Engineer: The target is the outer-membrane lipoprotein LolB: MMTRKILPFAAAVLLAACAQNNYTEQSEWPQAQEIDDFAADGRLAVKIKEKGSYANFDWRYQGQMQTVDVNTPLGNTVGKLCQDSLGVLAVDAKGRVYQAQNAAELSSSLLGFELPLQYLHLWASGKRAAGEPYQILADGRLQQSGWNIRRSVGEQNEAKILFLENSKLSIRLVFDDWDKLPKSERKMQCAERSGAEQP

The starting minibinder is: NPYLKKLPWFHRVIQGYAYEVINPDGDGDDEEVTKGLEEFQALQTKYADRFMDGEDPDEVAKDYIKELKELLKEIKERLKQ

Predicted complex (target, then binder):
Amino acid sequence: MMTRKILPFAAAVLLAACAQNNYTEQSEWPQAQEIDDFAADGRLAVKIKEKGSYANFDWRYQGQMQTVDVNTPLGNTVGKLCQDSLGVLAVDAKGRVYQAQNAAELSSSLLGFELPLQYLHLWASGKRAAGEPYQILADGRLQQSGWNIRRSVGEQNEAKILFLENSKLSIRLVFDDWDKLPKSERKMQCAERSGAEQP
Amino acid sequence: NPYLKKLPWFHRVIQGYAYEVINPDGDGDDEEVTKGLEEFQALQTKYADRFMDGEDPDEVAKDYIKELKELLKEIKERLKQ
């Protein structure tokens, strides 16, 4: 009984921990197939068993193309992933370009861990992927495509924290910036496709 | 706070430099490179844990950058020998 009446005060204590960040946790996940174009940057950590990585990222989603630059950890130098309608490219620190149809394979090779690029932009935007099985957990997390997803937002409902986990690993993204971009009228393609195969 | 806005840039710079210090030839085939990579991995795990636990991201970044600078100084000195 007293703990429930303390919930606004305990929420103020939890919000004092969260209010030092001014964030709330998302509990409803509307579906989408498309979202607004965006640019974001921030910090991320990955934990796989007892090993962790801590890095920065720059992320752009525009014209159904997305790029994720990570100054990555697990045995690789700074790398870039680019996904467009033709597949996924990875670009290593020396500018070498690798191609695949499978983002999980390339992100594992480049970054040392799977990054769920297929729906990550939707989840970061506070949406669940339309047409895919899902569940909303009691604590407000989205369960979709084998991932549990928690999203924390600022006062204007902008992404501040995205926490993803599955049976093998956890990923925490903290967004330092998130900006809407002008909507692209056409699908974009990875610029590096013309530079593929160069030594 | 202007200093706090520069933390992501400092982190990116020092992390890029880390790979150059630990494995300057890029081949990763000797014991000193392996030792440096293991030390770097342990440090990253330490700070990934703090970050995952929800500690203040700016305090995590400041402490990580400081400790990484110290580690890289030690590794650079070892590789000169």
């Amino acid at each position: 009984m007293m703990t429930r009446k303390i919930l606004p005060f305990a929420a103020a204590v939890l919000l004092a921990a969260c209010a030092q960040n001014n964030y709330t946790e998302q509990s409803e996940w509307p579906q989408a197939q498309e979202i607004d174009d965006f640019a974001a940057d921030g910090r991320l950590a990955v934990k796989i068993k007892e090993k962790g990585s801590y890095a920065n990222f720059d992320w752009r989603y525009q014209g159904q193309m997305q790029t994720v630059d990570v100054n990555t950890p697990l045995g690789n130098t700074v790398g870039k992933l680019c996904q467009d309608s033709l597949g996924v490219l990875a670009v290593d620190a020396k500018g070498r370009v690798y191609q695949a149809q499978n983002a999980a394979e390339l992100s594992s090779s480049l970054l040392g861990f799977e990054l769920p690029l297929q729906y990550l932009h939707l989840w970061a935007s506070g949406k669940r992927a339309a047409g895919e099985p899902y569940q909303i957990l009691a604590d407000g997390r989205l369960q979709q495509s084998g991932w549990n997803i928690r999203r924390s937002v600022g006062e204007q409902n902008e992404a501040k924290i995205l926490f993803l986990e599955n049976s093998k690993l956890s990923i925490r993204l903290v967004f330092d910036d998130w900006d809407k971009l002008p909507k692209s009228e056409r699908k974009m393609q990875c610029a590096e496709r013309s530079g593929a195969e160069q030594p | 706070n202007p200093y706090l806005k520069k933390l992501p840039w400092f982190h990116r710079v020092i992390q890029g430099y880390a790979y150059e210090v630990i494995n300057p030839d890029g081949d990763g085939d000797d014991e000193e490179v392996t030792k440096g990579l293991e030390e770097f991995q342990a440090l990253q795990t330490k700070y990934a844990d703090r970050f995952m636990d929800g500690e203040d991201p700016d305090e995590v970044a400041k402490d990580y950058i400081k400790e990484l600078k110290e580690l890289l100084k030690e590794i650079k000195e070892r590789l000169k020998q």

Analyst: All structures and binding effects here are computed predictions, not measurements.

Engineer: Is it correct to say that the T45Y and M52Y variant outperforms the start?

Analyst: No, it is predicted to bind far worse. In binder helix 3, T45 hydrogen-bonds to the backbone of target G52, and M52 lies against target A45 to K47 and S170 to R172. Rigid tyrosines may not fit, but the variant has no reliable placement to show why. The start remains our template.

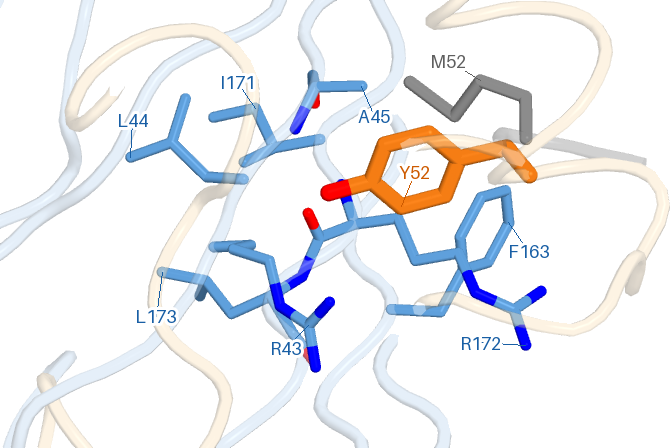
M52Y is overlaid on the earlier pose, with the old side chain gray, the new one orange, and target residues including A45, I171 and R172 blue. These views use one predicted model apiece and draw its polar contacts as dashes; the text counts only contacts that most of the models share.

Engineer: Do Y47F and F51Y weaken binding?

Analyst: Yes, predicted binding falls sharply. In helix 3, binder Y47 only grazes target Y54, while F51 nestles among target R43, L44, A45, Y54, R172 and V174. One ring loses a hydroxyl and the other gains one, but the resulting complex is too uncertain to blame either.

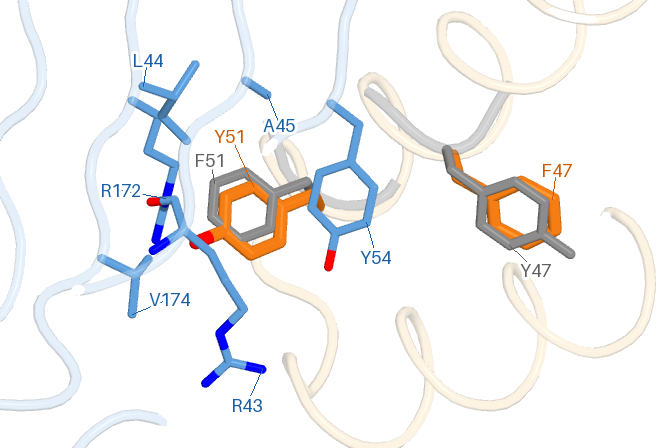
F51Y and Y47F are overlaid on the earlier pose near target R43, Y54 and V174.

Engineer: Would F10L with Y17W hurt the binder's grip?

Analyst: No, it is expected to improve it, and this variant becomes the template. Neither helix 2 position keeps steady contact with the target before or after, so the contacts don't explain the gain.

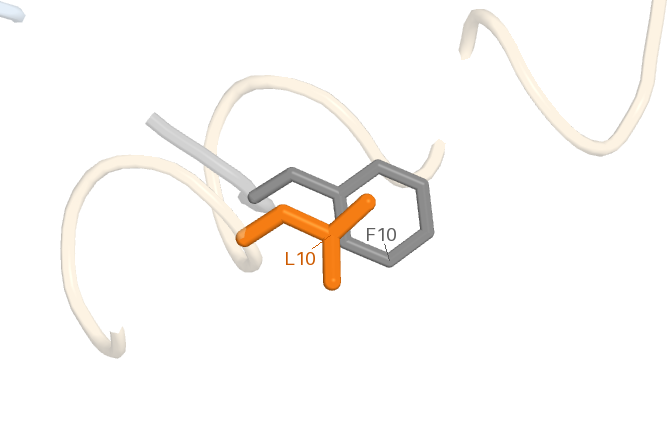
F10L is shown with no target residue near enough to draw.

Engineer: I only have budget for variants that improve binding. Does F51E with Y64M qualify?

Analyst: It doesn't; modelled binding drops steeply. Binder F51 gives up its ring for a charge at a largely nonpolar patch, and Y64 in helix 4 loses the ring that rests on target Y54. Lost packing is a plausible cause, though no dependable arrangement emerges.

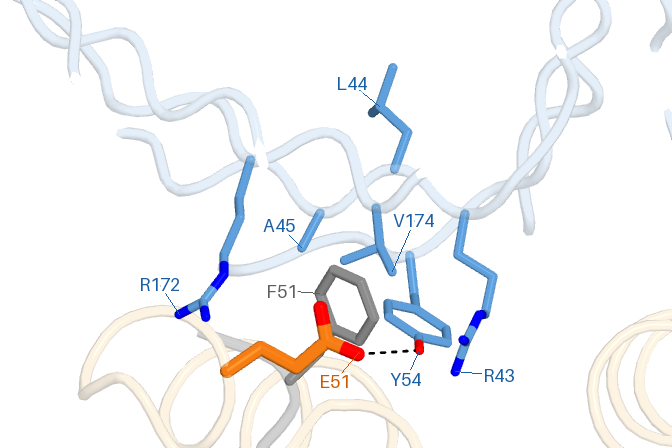
F51E is shown among target R43, L44, A45, Y54, R172 and V174.

Engineer: Is it correct that Q15D with F51Y outperforms the template?

Analyst: No, predicted performance is on par, so the template stays. In helix 2, D15 loses the glutamine's hydrogen bond to the backbone of target N71. Binder Y51 keeps the phenylalanine's packing and adds hydrogen bonds to the backbone of target R43 and V174. The binder also shifts, bringing W9 onto target G79 and K80. Tyrosine at 51 can therefore fit in some settings.

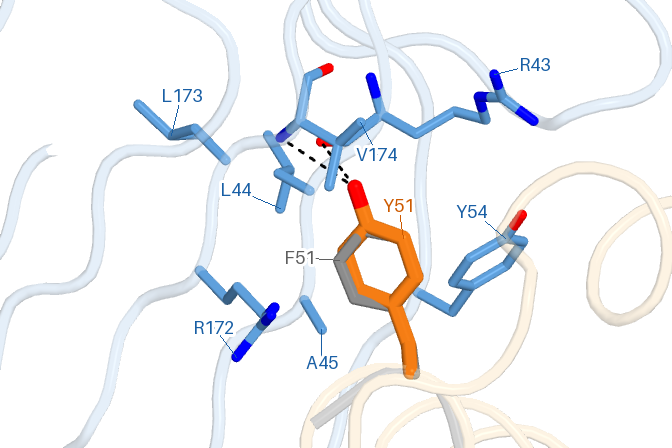
F51Y is shown beside target R43, A45, Y54 and V174.

Engineer: Do H11F and F51D weaken binding?

Analyst: Yes, severely, in the prediction. Binder H11 in helix 2 lies along target Y54 to N56 and hydrogen-bonds to N56, which a phenylalanine side chain cannot do. Aspartate at 51 removes the broad aromatic surface. The binder sits differently, with neither new residue holding the target.

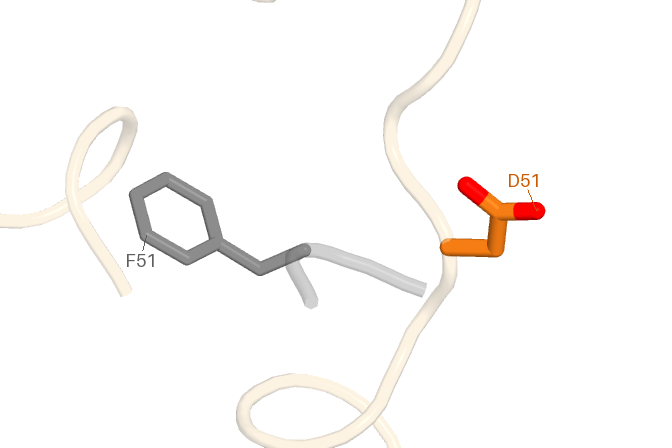
F51D is shown with the old binder overlaid on the new pose and no target residue in drawing range.

Engineer: Would Q15T with D49W hurt the grip?

Analyst: Yes, it would greatly weaken predicted binding. Binder Q15 hydrogen-bonds to the backbone of target N71, and D49 in helix 3 forms a salt bridge with target K47. Threonine has less reach and tryptophan has no charge, so both links may suffer, but the variant cannot be placed with confidence.

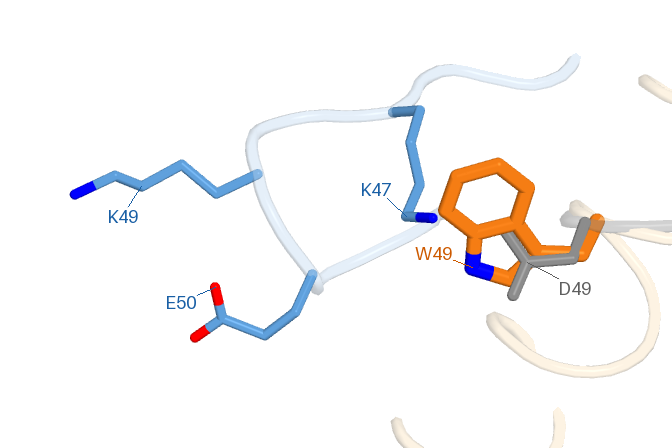
D49W is overlaid on the earlier pose near target K47, K49 and E50.

Engineer: Does L10F with T45S qualify for my budget?

Analyst: It qualifies; computed binding goes up, and both changes enter the template. Binder L10 has no lasting contact, whereas the restored F10 settles against target L44, V46, S53, V70 and F113. The smaller S45 still hydrogen-bonds to the backbone of target G52. The binder shifts, with H11 leaving target Y54 to N56 and W9 meeting target G79 and L81. Better nonpolar burial may explain the gain, though F10 lacks these contacts in the start, so its context seems to matter.

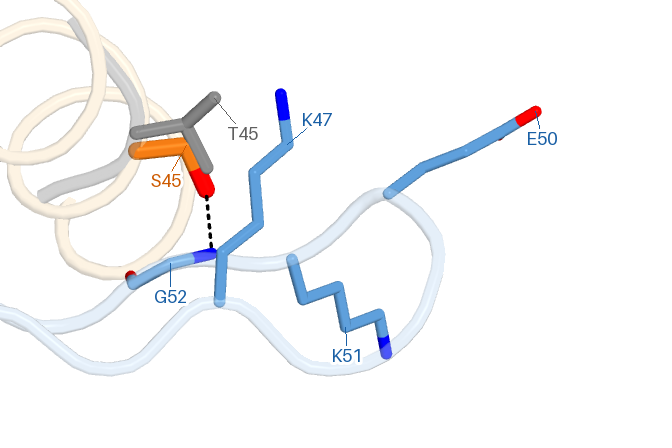
T45S is shown beside target K47, E50, K51 and G52.

Engineer: Is it correct to say that L7F with E20D beats this template?

Analyst: No, it is predicted to be about level, and neither change is kept. In a binder loop, F7 rests on target K51, which leucine only brushes. In helix 2, the shorter D20 loses the glutamate's salt bridge to target K94. The effects may cancel, or both may be small.

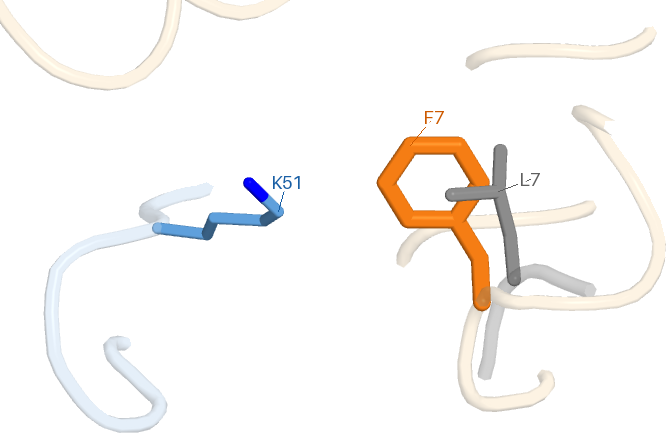
L7F is shown next to target K51.

Engineer: Do A61E and L68R weaken binding?

Analyst: No, they strengthen predicted binding, and both are carried forward. In helix 4, A61 hardly reaches target R43 and Y54. E61 forms a salt bridge with that arginine, hydrogen-bonds to target Y54 and N56, and lies against Y54 and P73. Binder R68 trades leucine's packing on target L74 for a hydrogen bond to the backbone of P73. These polar links probably help, though neither change is tested alone.

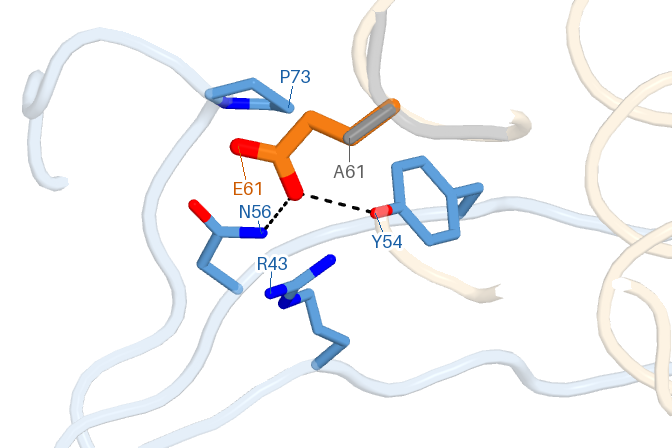
A61E is shown with target R43, Y54, N56 and P73.

Engineer: Would V13Y with D53L hurt the grip?

Analyst: Yes, binding is expected to weaken. Binder V13 in helix 2 fits against target V78, G79 and D92. Tyrosine loses the G79 contact, and neighbouring binder R12 loses its hydrogen bond to target Y98, which suggests crowding. Position 53 in helix 3 stays clear of the target either way, but could act indirectly.

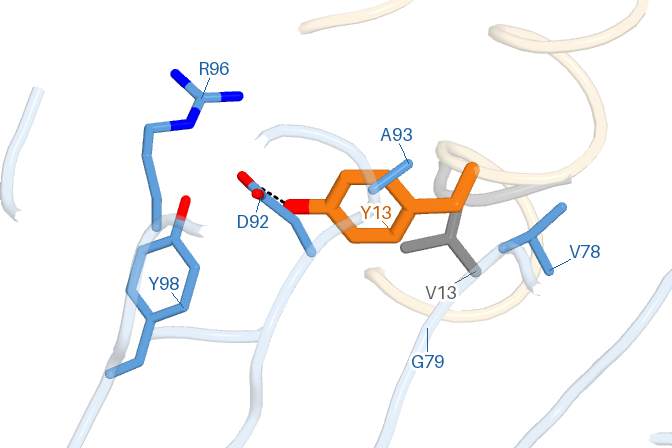
V13Y is shown near target V78, G79, D92 and Y98.

Engineer: Does E20W with Q44T earn a place in the budget?

Analyst: It doesn't; predicted binding goes far down. Binder W20 leans on target K94 but cannot replace the salt bridge. In helix 3, Q44 touches target S53 and hydrogen-bonds to the backbone of Y54, while the shorter threonine bonds to the backbone of target G52 instead. Charge and reach may both matter.

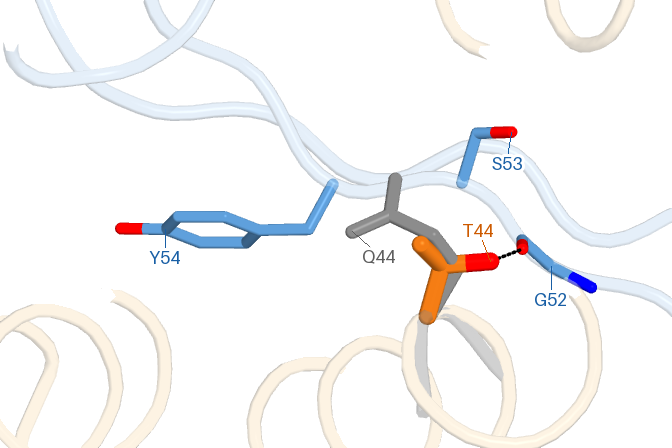
Q44T is shown alongside target G52, S53 and Y54.

Engineer: Is it correct that W9K with A48V outperforms the template?

Analyst: No, it underperforms by a wide predicted margin. Binder W9 in helix 2 fills a mostly nonpolar site that includes target V70, L81, A90, Y98, L110 and F113. Lysine reaches only target S109 to G112, hydrogen-bonding to the backbone there. In helix 3, V48 keeps alanine's contacts with target G52 and S53, so the missing tryptophan is the likelier cause.

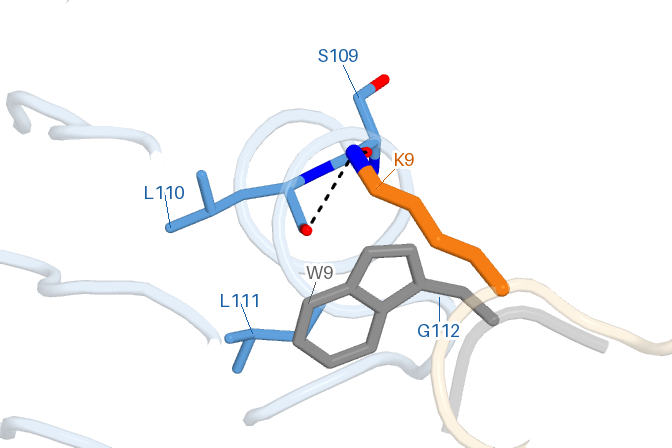
W9K is shown by target S109 to G112, with the old binder overlaid on the new pose.

Engineer: Do V13W and G54H weaken binding?

Analyst: Yes, they are predicted to. Binder W13 spreads beyond valine's site onto target V70, K80, L81 and A90, while binder W9 loses target V70 and G79. The tryptophans may be competing for space. In a binder loop, H54 hydrogen-bonds to target R172, which glycine scarcely meets, yet the added contacts bring no net benefit.

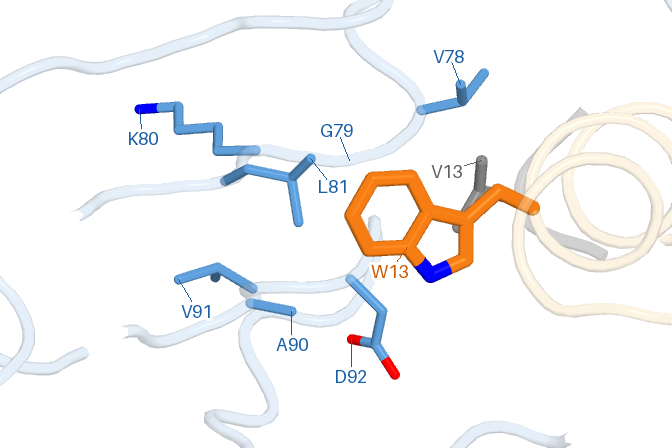
V13W is shown against target V78 to L81 and A90 to D92.

Engineer: Would I14K with F51I hurt the grip?

Analyst: Yes, modelled binding is much weaker. In helix 2, I14 skims the target, whereas lysine hydrogen-bonds to the backbone of target Y54 and touches V78. Binder I51 still rests on target A45 and Y54 and gains a backbone hydrogen bond to R172, but loses R43, L44 and V174. A branched side chain apparently covers this patch less well than a ring, though lysine's charge may also cost something.

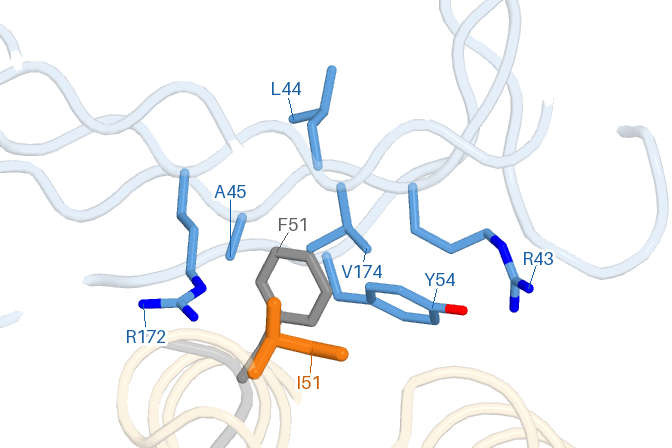
F51I is shown among target R43, L44, A45, Y54, R172 and V174.

Engineer: I can only fund improvements. Does E20R with G54I qualify?

Analyst: It doesn't; computed binding falls a long way. Binder R20 replaces the salt bridge to target K94 with glancing contact at V78 and A93, and like charges may repel. Binder I54, like glycine, hardly engages target R172, but could strain its own loop. Binder W9 also loses its hold on target L110.

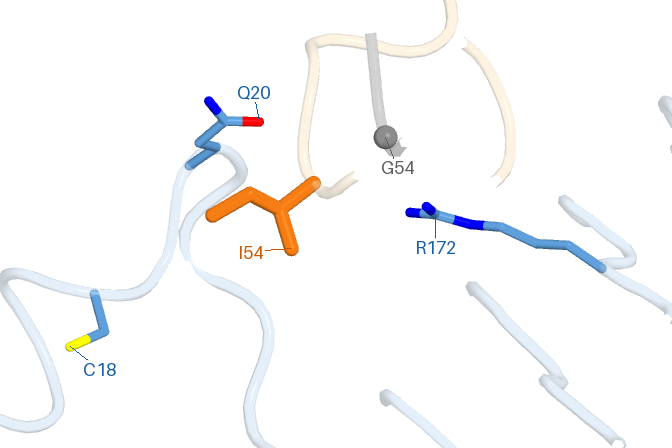
G54I is shown near target C18, Q20 and R172.

Engineer: Is it correct to say that F10Y with G54L outperforms the template?

Analyst: No, it is predicted to do far worse. Binder Y10 keeps target V46 and S53 but loses L44, V70 and F113, perhaps because its hydroxyl suits that greasy site poorly. Binder W9 loses target V70, K80 and F113. Binder L54 gains packing against target R172, although replacing the flexible glycine may contribute to the decline.

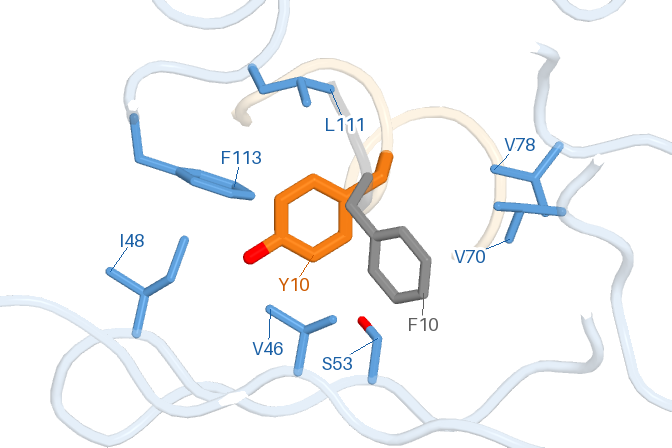
F10Y is shown with target V46, S53, V70 and F113.

Engineer: Which design is best overall?

Analyst: The template carrying Y17W, T45S, A61E and L68R, with F10 restored, is predicted to bind far better than the start, and its modelled interface is confident. Its sequence is: NPYLKKLPWFHRVIQGWAYEVINPDGDGDDEEVTKGLEEFQALQSKYADRFMDGEDPDEVEKDYIKERKELLKEIKERLKQ

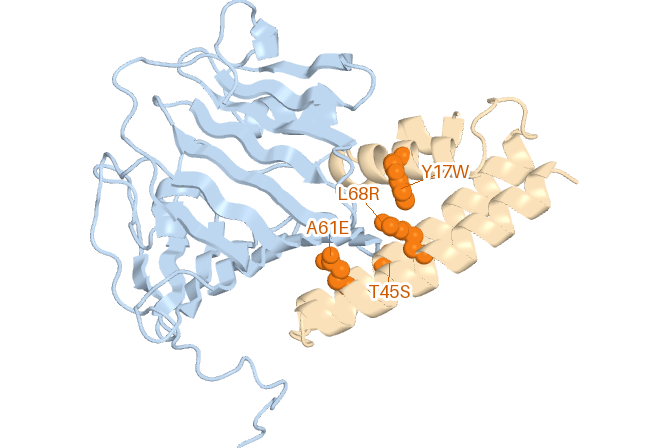
The whole final complex shows the target in pale blue and the binder in pale orange, with side chains that differ from the start as orange spheres.

Engineer: What does this target want from a binder?

Analyst: The predictions favor large nonpolar side chains against the target's strands. In helix 2, W9 fills the site around target V70, L81 and L110, F10 covers target L44, V46 and F113, and W17 rests on target T72 and V78. In helix 3, an aromatic ring at 51 spans target R43 to A45, Y54 and V174, and flexible M52 lies by target V46 and I171.

They also favor well-matched polar partners. Binder Q44, S45 and R68 hydrogen-bond to the target backbone, while acidic residues meet its positive charges: E20 with target K94, D49 with target K47, and D58 and E61 with target R43.

They disfavor variants with acidic or branched residues at binder 51, lysine at 9, tyrosine at 10, bulky rings at 13, tryptophan or arginine at 20, or a replacement for binder G54. Because the changes come in pairs, each preference is an inference. A bigger side chain with new contacts is a poor bet when it dislodges W9.